# Nanobody variants against ribonuclease P protein component

The target is the ribonuclease P protein component of Mesorhizobium japonicum.

Target sequence: MGQNPKRLLKRAEFLAVRRGEKRRGRFFLVEVLDRGDGGVPRVGYTVTKKVGNAVVRNRVRRRLKEAVRVHAADDMVPGNDYVIVGRDDALRAPFGQLKAELSRRFRGTR

Starting nanobody sequence, numbered sequentially rather than by an antibody scheme: QLQLVESGGGLVQAGGSLRLSCTASGRGFIMGWFRQGPGKEREFVALITRRGGRTYYADSVKGRFTISRDNAKNTLYLQMNSLKSEDTAVYYCAAFGFVPTTGDIEGYWGKGTRVTVSS

In silico complex, binder last:
């Protein structure tokens, strides 16, 4: 019973969240599904194709992942799965604003 | 690699109390306690967030169990009061963080400490 890493959302789970509640932010959309189990929250990331080529989309994805890691993850609600959909504005958004807006969407405040 | 060591388990009579401790080499964005009773799946007991220290409890333990931490000692606690036979389980300390290369959420688990509640 040593270390046992827990994986993120599987493809089917990812798709289920995409049909869940939509929480629009200034720079992204956050999709939320309440699993009902109160367990560890999970998060997935996608970036719309209109944002740019693969290099640009990967940069946006990395910015969103970092904003979650250093700040917004603390506001995830147990039992919830989240998908963050990066949009055009996420690339150039000031990092401080990106963090704060993600935190608000994870908490579910209007 | 994150290391977690639980202690404080033992035999206690119903209605009694026990305090579990978990020494961790790191924290993650959420830490918590899970348990696995005989013949059952591992289940969530309590979670505490890194920022703000917000706490979350399974319905079966609300009002009886309290999760807390001491950041100076890198120690997580579970105070268990009004224990019931249904609380008999191996209790696991866990920490959840992000894999740097992929951004996946990864859980690290201790080996567990046994709690037995006698009627």
């Amino acid at each position: 019973m040593g270390q046992n890493p827990k994986r993120l959302l599987k493809r089917a789970e990812f798709l289920a969240v995409r049909r869940g509640e939509k929480r629009r932010g200034r720079f992204f959309l956050v999709e939320v599904l309440d699993r009902g189990d109160g367990g560890v929250p999970r998060v997935g990331y996608t970036v719309t194709k209109k944002v740019g080529n693969a290099v640009v989309r990967n940069r946006v994805r990395r910015r969103l992942k970092e904003a979650v890691r250093v700040h917004a993850a603390d506001d995830m609600v147990p039992g919830n799965d989240y998908v963050i959909v990066g949009r055009d504005d996420a690339l150039r958004a000031p990092f401080g604003q990106l963090k704060a807006e993600l935190s608000r969407r994870f908490r579910g405040t209007r | 690699q994150l290391q977690l060591v639980e202690s404080g388990g033992g035999l206690v009579q119903a209605g009694g109390s026990l305090r579990l401790s978990c020494t961790a080499s790191g924290r993650g964005f959420i830490m918590g306690w899970f348990r696995q009773g005989p013949g059952k799946e591992r289940e969530f007991v309590a979670l505490i967030t890194r920022r703000g220290g917000r706490t979350y409890y399974a319905d079966s333990v609300k009002g009886r169990f309290t999760i807390s931490r001491d950041n100076a000692k890198n120690t997580l606690y579970l105070q268990m009061n009004s224990l019931k036979s249904e609380d008999t389980a191996v209790y696991y300390c866990a920490a959840f963080g992000f894999v740097p290369t992929t951004g996946d959420i990864e859980g690290y688990w201790g080996k567990g400490t046994r709690v037995t509640v006698s009627s």

Every structure and outcome here reflects a computed view of the interface, not a laboratory measurement.

## 1. p.Asp104Gly + p.Gly107Asp

Binder Asp104 rests against target Leu8, while binder Gly107 grazes target Asn4 and Pro5. The main point about p.Asp104Gly + p.Gly107Asp is that it greatly weakens the predicted interaction. The candidate cannot be placed reliably on the target, and the effects of the two replacements cannot be separated. The starting design remains the running best.

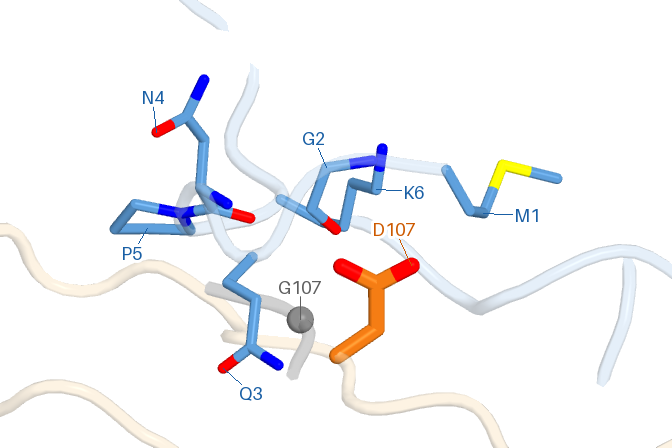
Close-up of p.Gly107Asp near target Asn4, Pro5 and Lys6, with the old residue in gray, the new side chain in orange and target residues in blue. The close-ups each come from a single predicted structure, whose polar contacts are dashed; the text follows the consensus of the predictions, so the two can differ.

## 2. p.Glu106Ser

Binder Glu106 lies against target Pro5. If the binder undergoes p.Glu106Ser, its complex is expected to form much less readily. No dependable binding arrangement emerges, so the cause is uncertain, and Glu106 stays.

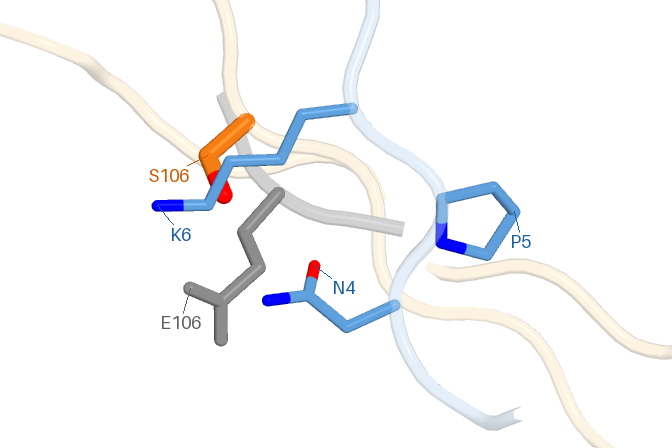
The p.Glu106Ser site with target Asn4, Pro5 and Lys6.

## 3. p.Phe29Tyr

Binder Phe29 contacts Ala73 in a target helix. Relative to the running best, p.Phe29Tyr is predicted to make a much looser binder. The model settles on no clear complex, and Phe29 stays. Tyrosine adds only a hydroxyl, which suggests that this site tolerates polar groups poorly.

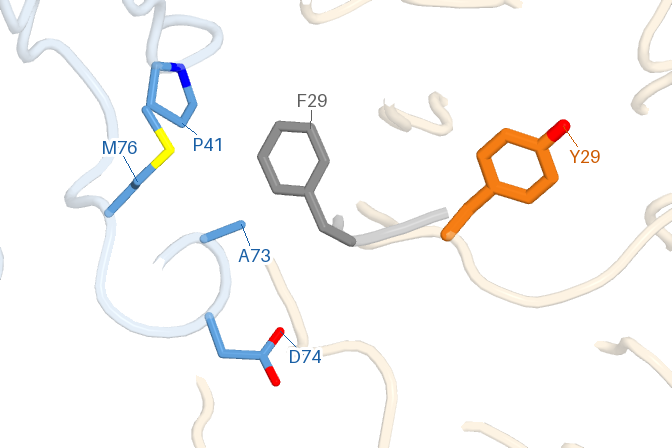
The p.Phe29Tyr site with target Pro41, Ala73, Asp74 and Met76.

## 4. p.Ile30Leu

Binder Ile30 only brushes Pro41 in a target loop. Predicted binding after p.Ile30Leu is greatly improved, and this candidate becomes the running best.

Leu30 sits against that proline, and binder Phe29 gains contact with target Met76, although binder Arg51 loses a hydrogen bond to target His71. Moving the side chain's branch farther from the backbone probably lets the same nonpolar volume fit better.

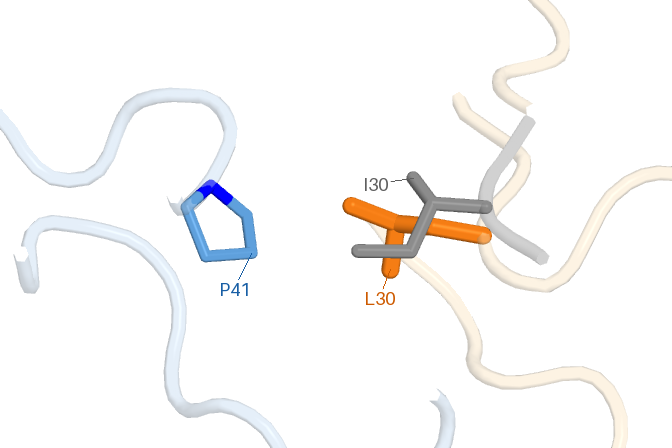
The p.Ile30Leu site beside target Pro41.

## 5. p.Thr49Arg + p.Arg50Tyr

Binder Thr49 scarcely reaches target Asp74, while binder Arg50 lies against it and forms a salt bridge. With p.Thr49Arg + p.Arg50Tyr engineered in, the target is expected to find the binder a much looser partner, so the pair is dropped.

Arg49 hydrogen-bonds to the backbone of target Ala73, Asp74 and Met76, but Tyr50 makes no lasting contact. Binder Arg51 also loses hydrogen bonds and its salt bridge to target Asp75. The new bonds apparently cannot make up for the disrupted charge pairing.

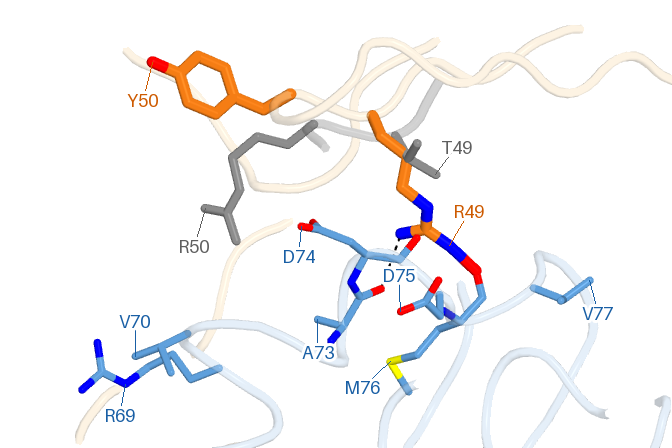
The p.Thr49Arg + p.Arg50Tyr sites with target Ala73, Asp74, Asp75 and Met76.

## 6. p.Arg51His + p.Gly107Gln

Binder Arg51 hydrogen-bonds to target His71 and Asp74 and forms a salt bridge with Asp75; binder Gly107 skims the target's N-terminal segment. The key result for p.Arg51His + p.Gly107Gln is a much weaker modelled interaction, and neither replacement is kept.

His51 hardly reaches target Asp74, and Gln107 only grazes target Asn4 and Lys6. A shorter, mostly neutral histidine plausibly suits the acidic patch less well, though Gln107 may contribute.

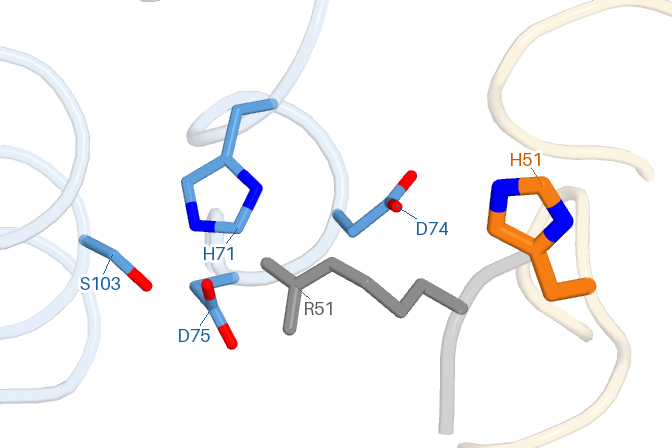
The p.Arg51His site with target His71, Asp74 and Asp75.

## 7. p.Ile105Val

In the running best, binder Ile105 shares a backbone-to-backbone hydrogen bond with target Lys6. If the binder undergoes p.Ile105Val, the complex is predicted to form less readily, so the candidate is set aside. Valine is one carbon smaller and keeps the same bond; the contacts do not explain the decline.

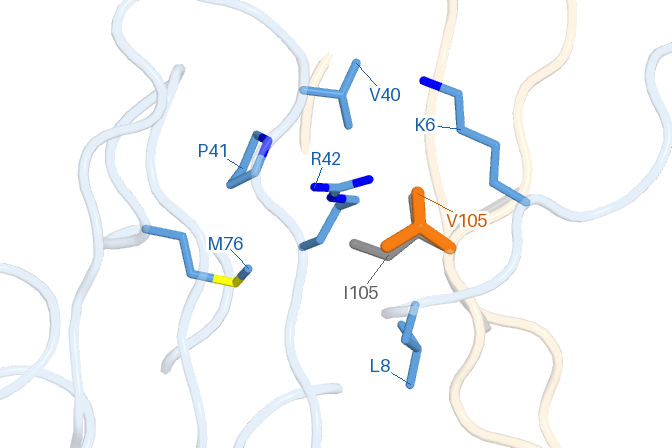
The p.Ile105Val site with target Lys6, Leu8 and Arg42.

## 8. p.Phe98Ile

Binder Phe98 covers the target's helical residues Val68, Arg69 and Ala73. By prediction, p.Phe98Ile makes a tighter binder than the running best, and it is carried forward.

Ile98 touches the same residues. Binder Arg51 regains a hydrogen bond to target His71 and no longer lies near the like-charged target Arg107, while binder Pro100 and Ile105 gain contact with target Arg69 and Arg42, respectively. A smaller hydrophobic side chain may let the surrounding loops settle better.

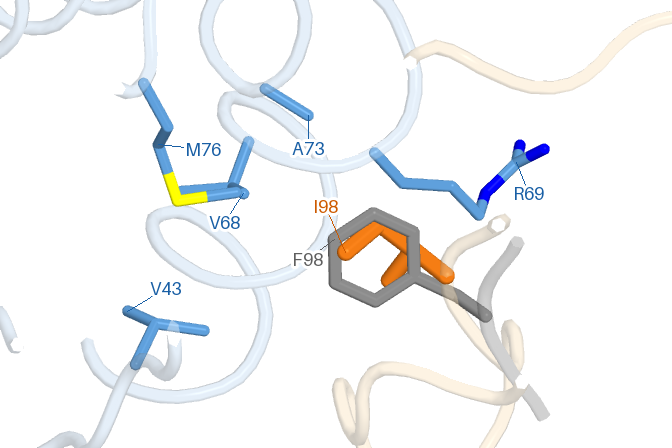
The p.Phe98Ile site with target Val68, Arg69 and Ala73.

## 9. p.Phe96Trp

Binder Phe96 rests on Val40 in a target loop. Computed binding after p.Phe96Trp is reduced, and Phe96 stays.

Trp96 still meets that valine, but binder Phe44 loses target Gly38. Binder Arg51 loses its backbone hydrogen bond to target Asp74 while gaining contact with Asp75. The larger ring may shift how the binder sits.

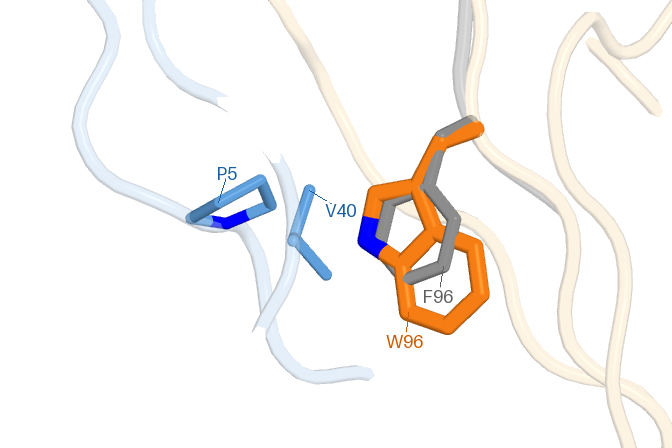
The p.Phe96Trp site with target Pro5 and Val40.

## 10. p.Ile105Val + p.Gly107Asp

Binder Ile105 now contacts Arg42 and Val43 in a target strand, and binder Gly107 brushes target Asn4. If p.Ile105Val + p.Gly107Asp is introduced, the target is predicted to find the binder a much looser partner. The pair is dropped.

Val105 exchanges the strand contacts for a backbone hydrogen bond with target Lys6, and Asp107 only skims the target's N-terminal segment. Position 107 may need glycine's small size or flexibility, but this candidate does not isolate that effect.

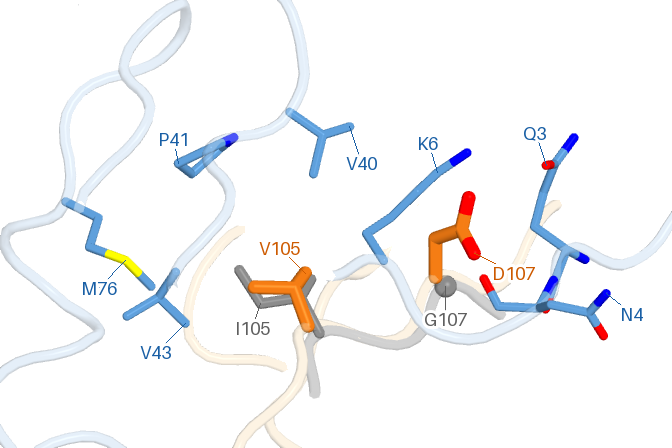
The p.Ile105Val + p.Gly107Asp sites with target Gln3, Asn4, Lys6 and Val43.

## 11. p.Ile98Trp + p.Glu106Tyr

Binder Ile98 lies on target Val68, Arg69 and Ala73, whereas binder Glu106 currently has no persistent contact. What matters about p.Ile98Trp + p.Glu106Tyr is that it sharply weakens the computed interaction, so neither is retained.

Trp98 additionally reaches target Val43 and Met76, and Tyr106 meets target Pro5. However, binder Phe29 and Arg50 lose contact with target Asp74, including the salt bridge. The added bulk seems to gain nonpolar contact at the expense of more valuable interactions.

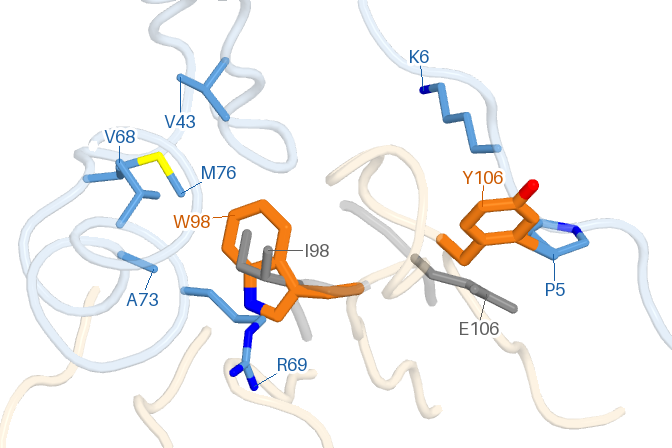
The p.Ile98Trp + p.Glu106Tyr sites with target Pro5, Val43, Val68, Arg69, Ala73 and Met76.

## 12. p.Phe29Asn

Binder Phe29 spans target Ala73, Asp74 and Met76. With p.Phe29Asn, the complex is expected to form far less readily, and Phe29 is retained. No reliable placement is found. Together with the tyrosine result, this suggests a need for a wholly nonpolar side chain.

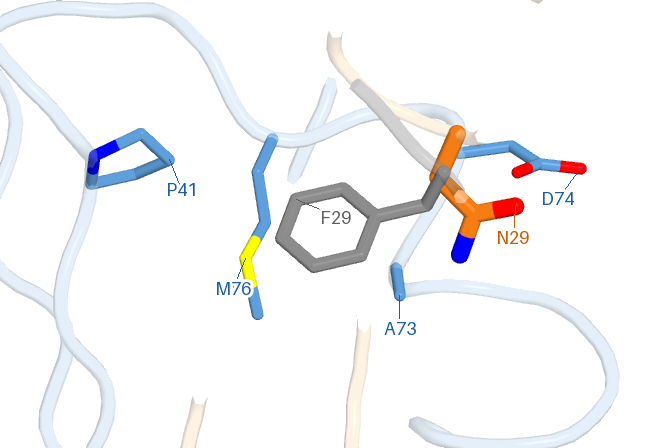
The p.Phe29Asn site with target Pro41, Ala73, Asp74 and Met76.

## 13. p.Phe96Val

Binder Phe96 contacts target Val40. Relative to the running best, p.Phe96Val is modelled as a much looser binder and is discarded. Its position on the target is too uncertain to assign contacts. Valine may underfill a space that tryptophan crowds, leaving phenylalanine the closest fit tried.

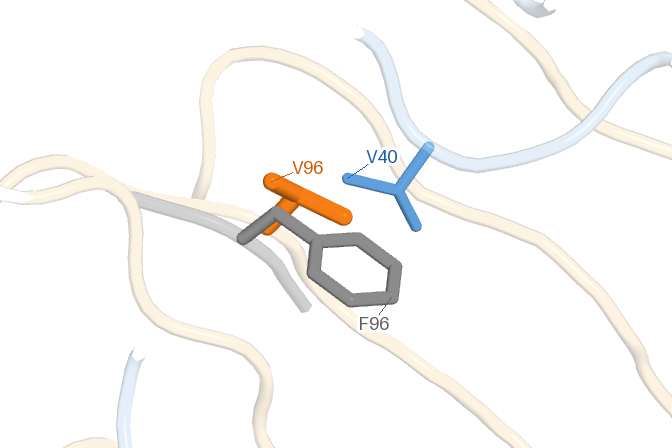
The p.Phe96Val site beside target Val40.

## 14. p.Asp104Glu + p.Ile105Val

Binder Asp104 touches target Arg7 and Leu8, and binder Ile105 touches target Arg42 and Val43. Predicted binding after p.Asp104Glu + p.Ile105Val is improved, and both replacements enter the running best.

Glu104 lies against target Arg7 while Val105 takes over Leu8. The backbone hydrogen bond to target Lys65 passes from binder Thr102 to Thr101, binder Gly103 gains one to target Tyr45, and binder Phe29 reaches target Pro41. Since Val105 fares worse in earlier candidates, the longer glutamate may allow a loop arrangement that suits it, although Glu104 is not tested alone.

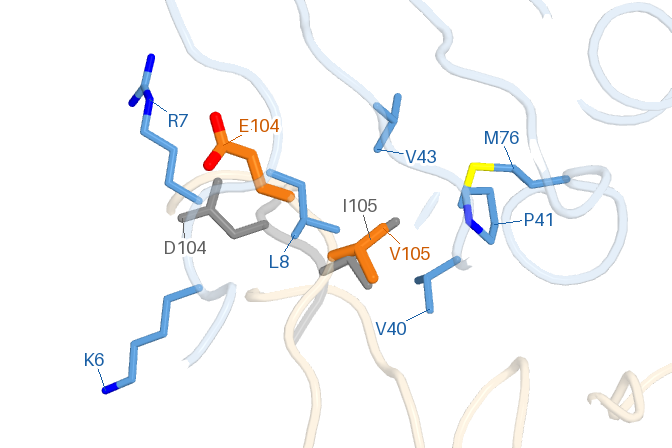
The p.Asp104Glu + p.Ile105Val sites with target Arg7, Leu8 and Val43.

## 15. p.Thr101Asp

Binder Thr101 hydrogen-bonds through its backbone to target Lys65. If p.Thr101Asp is built in, the target is expected to find the binder an essentially unchanged partner, so Thr101 stays.

Asp101 keeps the bond, and binder Trp109 gains contact and a hydrogen bond with target Gln3 without evident benefit. The position probably tolerates the change because its contact uses the backbone.

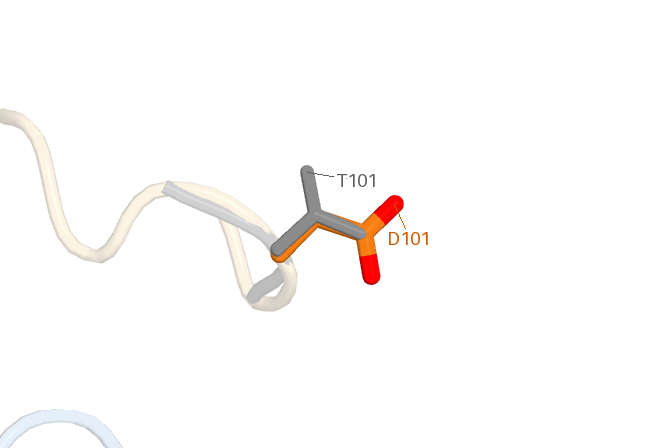
The p.Thr101Asp site, with no target residue close enough to be drawn.

## 16. p.Val105Leu

Binder Val105 sits against target Leu8. The notable effect of p.Val105Leu is a much weaker predicted interaction, and Val105 is kept.

Leu105 contacts target Val40 instead, as does binder Leu30, while binder Phe29 loses target Pro41. Unlike valine and isoleucine, leucine does not branch next to the backbone, and that shape may fit this loop poorly.

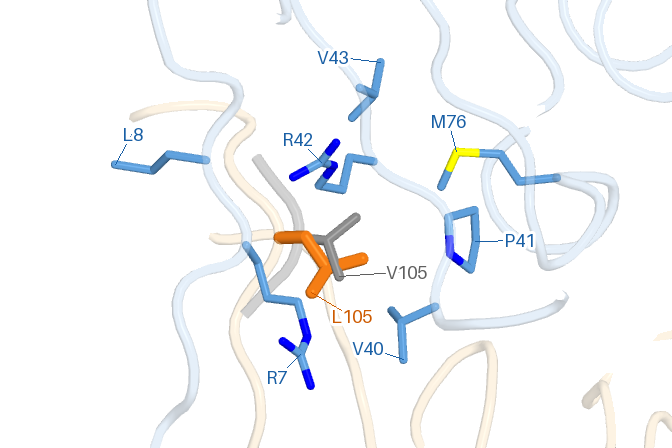
The p.Val105Leu site with target Leu8, Val40 and Pro41.

## 17. p.Arg54Tyr

Binder Arg54 hydrogen-bonds to the backbone of target Asp74. If the binder undergoes p.Arg54Tyr, its complex is predicted to form about as readily, and the running best stands.

Tyr54 holds no stable contact. The lost bond may be dispensable, or offset by new contacts of binder Leu30 with target Val40 and binder Arg51 with target Asp75.

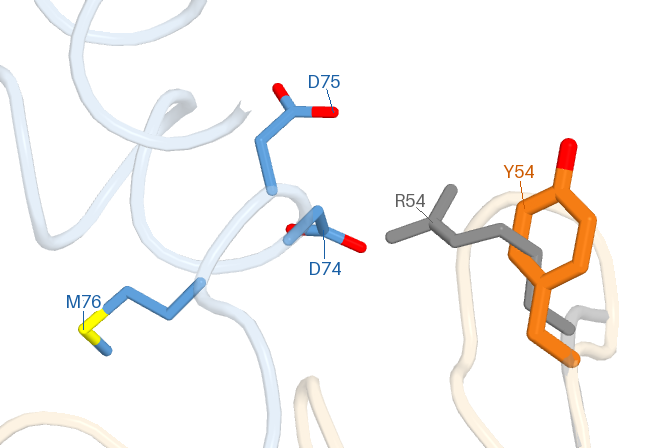
The p.Arg54Tyr site with target Asp74, Asp75 and Met76.

## Overall best and what the predictions favor

Candidate 14 is the overall best. It carries p.Ile30Leu + p.Phe98Ile + p.Asp104Glu + p.Ile105Val, has a confidently modelled interface, and is predicted to bind far better than the starting design.

Final sequence: QLQLVESGGGLVQAGGSLRLSCTASGRGFLMGWFRQGPGKEREFVALITRRGGRTYYADSVKGRFTISRDNAKNTLYLQMNSLKSEDTAVYYCAAFGIVPTTGEVEGYWGKGTRVTVSS

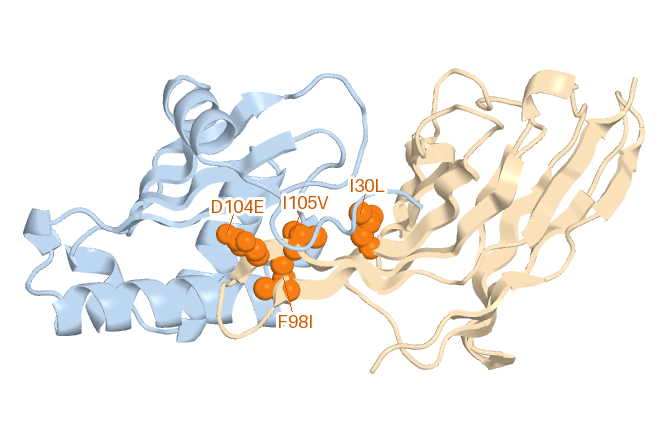
The whole final complex, with the target in pale blue, the binder in pale orange and side chains that differ from the start as orange spheres.

The predictions favor closely sized nonpolar side chains over target Val40, Pro41, Val68, Ala73 and Met76: phenylalanine at binder positions 29 and 96, leucine at 30 and isoleucine at 98. Alongside them, they favor arginines at binder positions 50 and 51 to pair with target Asp74 and Asp75, though the evidence comes from paired replacements.

Against target Arg7 and Leu8, binder Glu104 and Val105 are favored together, with the neighboring binder backbone bonding to target Lys65 and Tyr45. Binder positions 54 and 101 each tolerate the one alternative tried.

On the binder, the predictions disfavor polar groups at 29, tryptophan or valine at 96, leucine at 105 and serine at 106. Every candidate that replaces binder Gly107 also fares much worse, though always with a second replacement. Added contact is not favored when it comes with the loss of salt bridges to the target's acidic patch.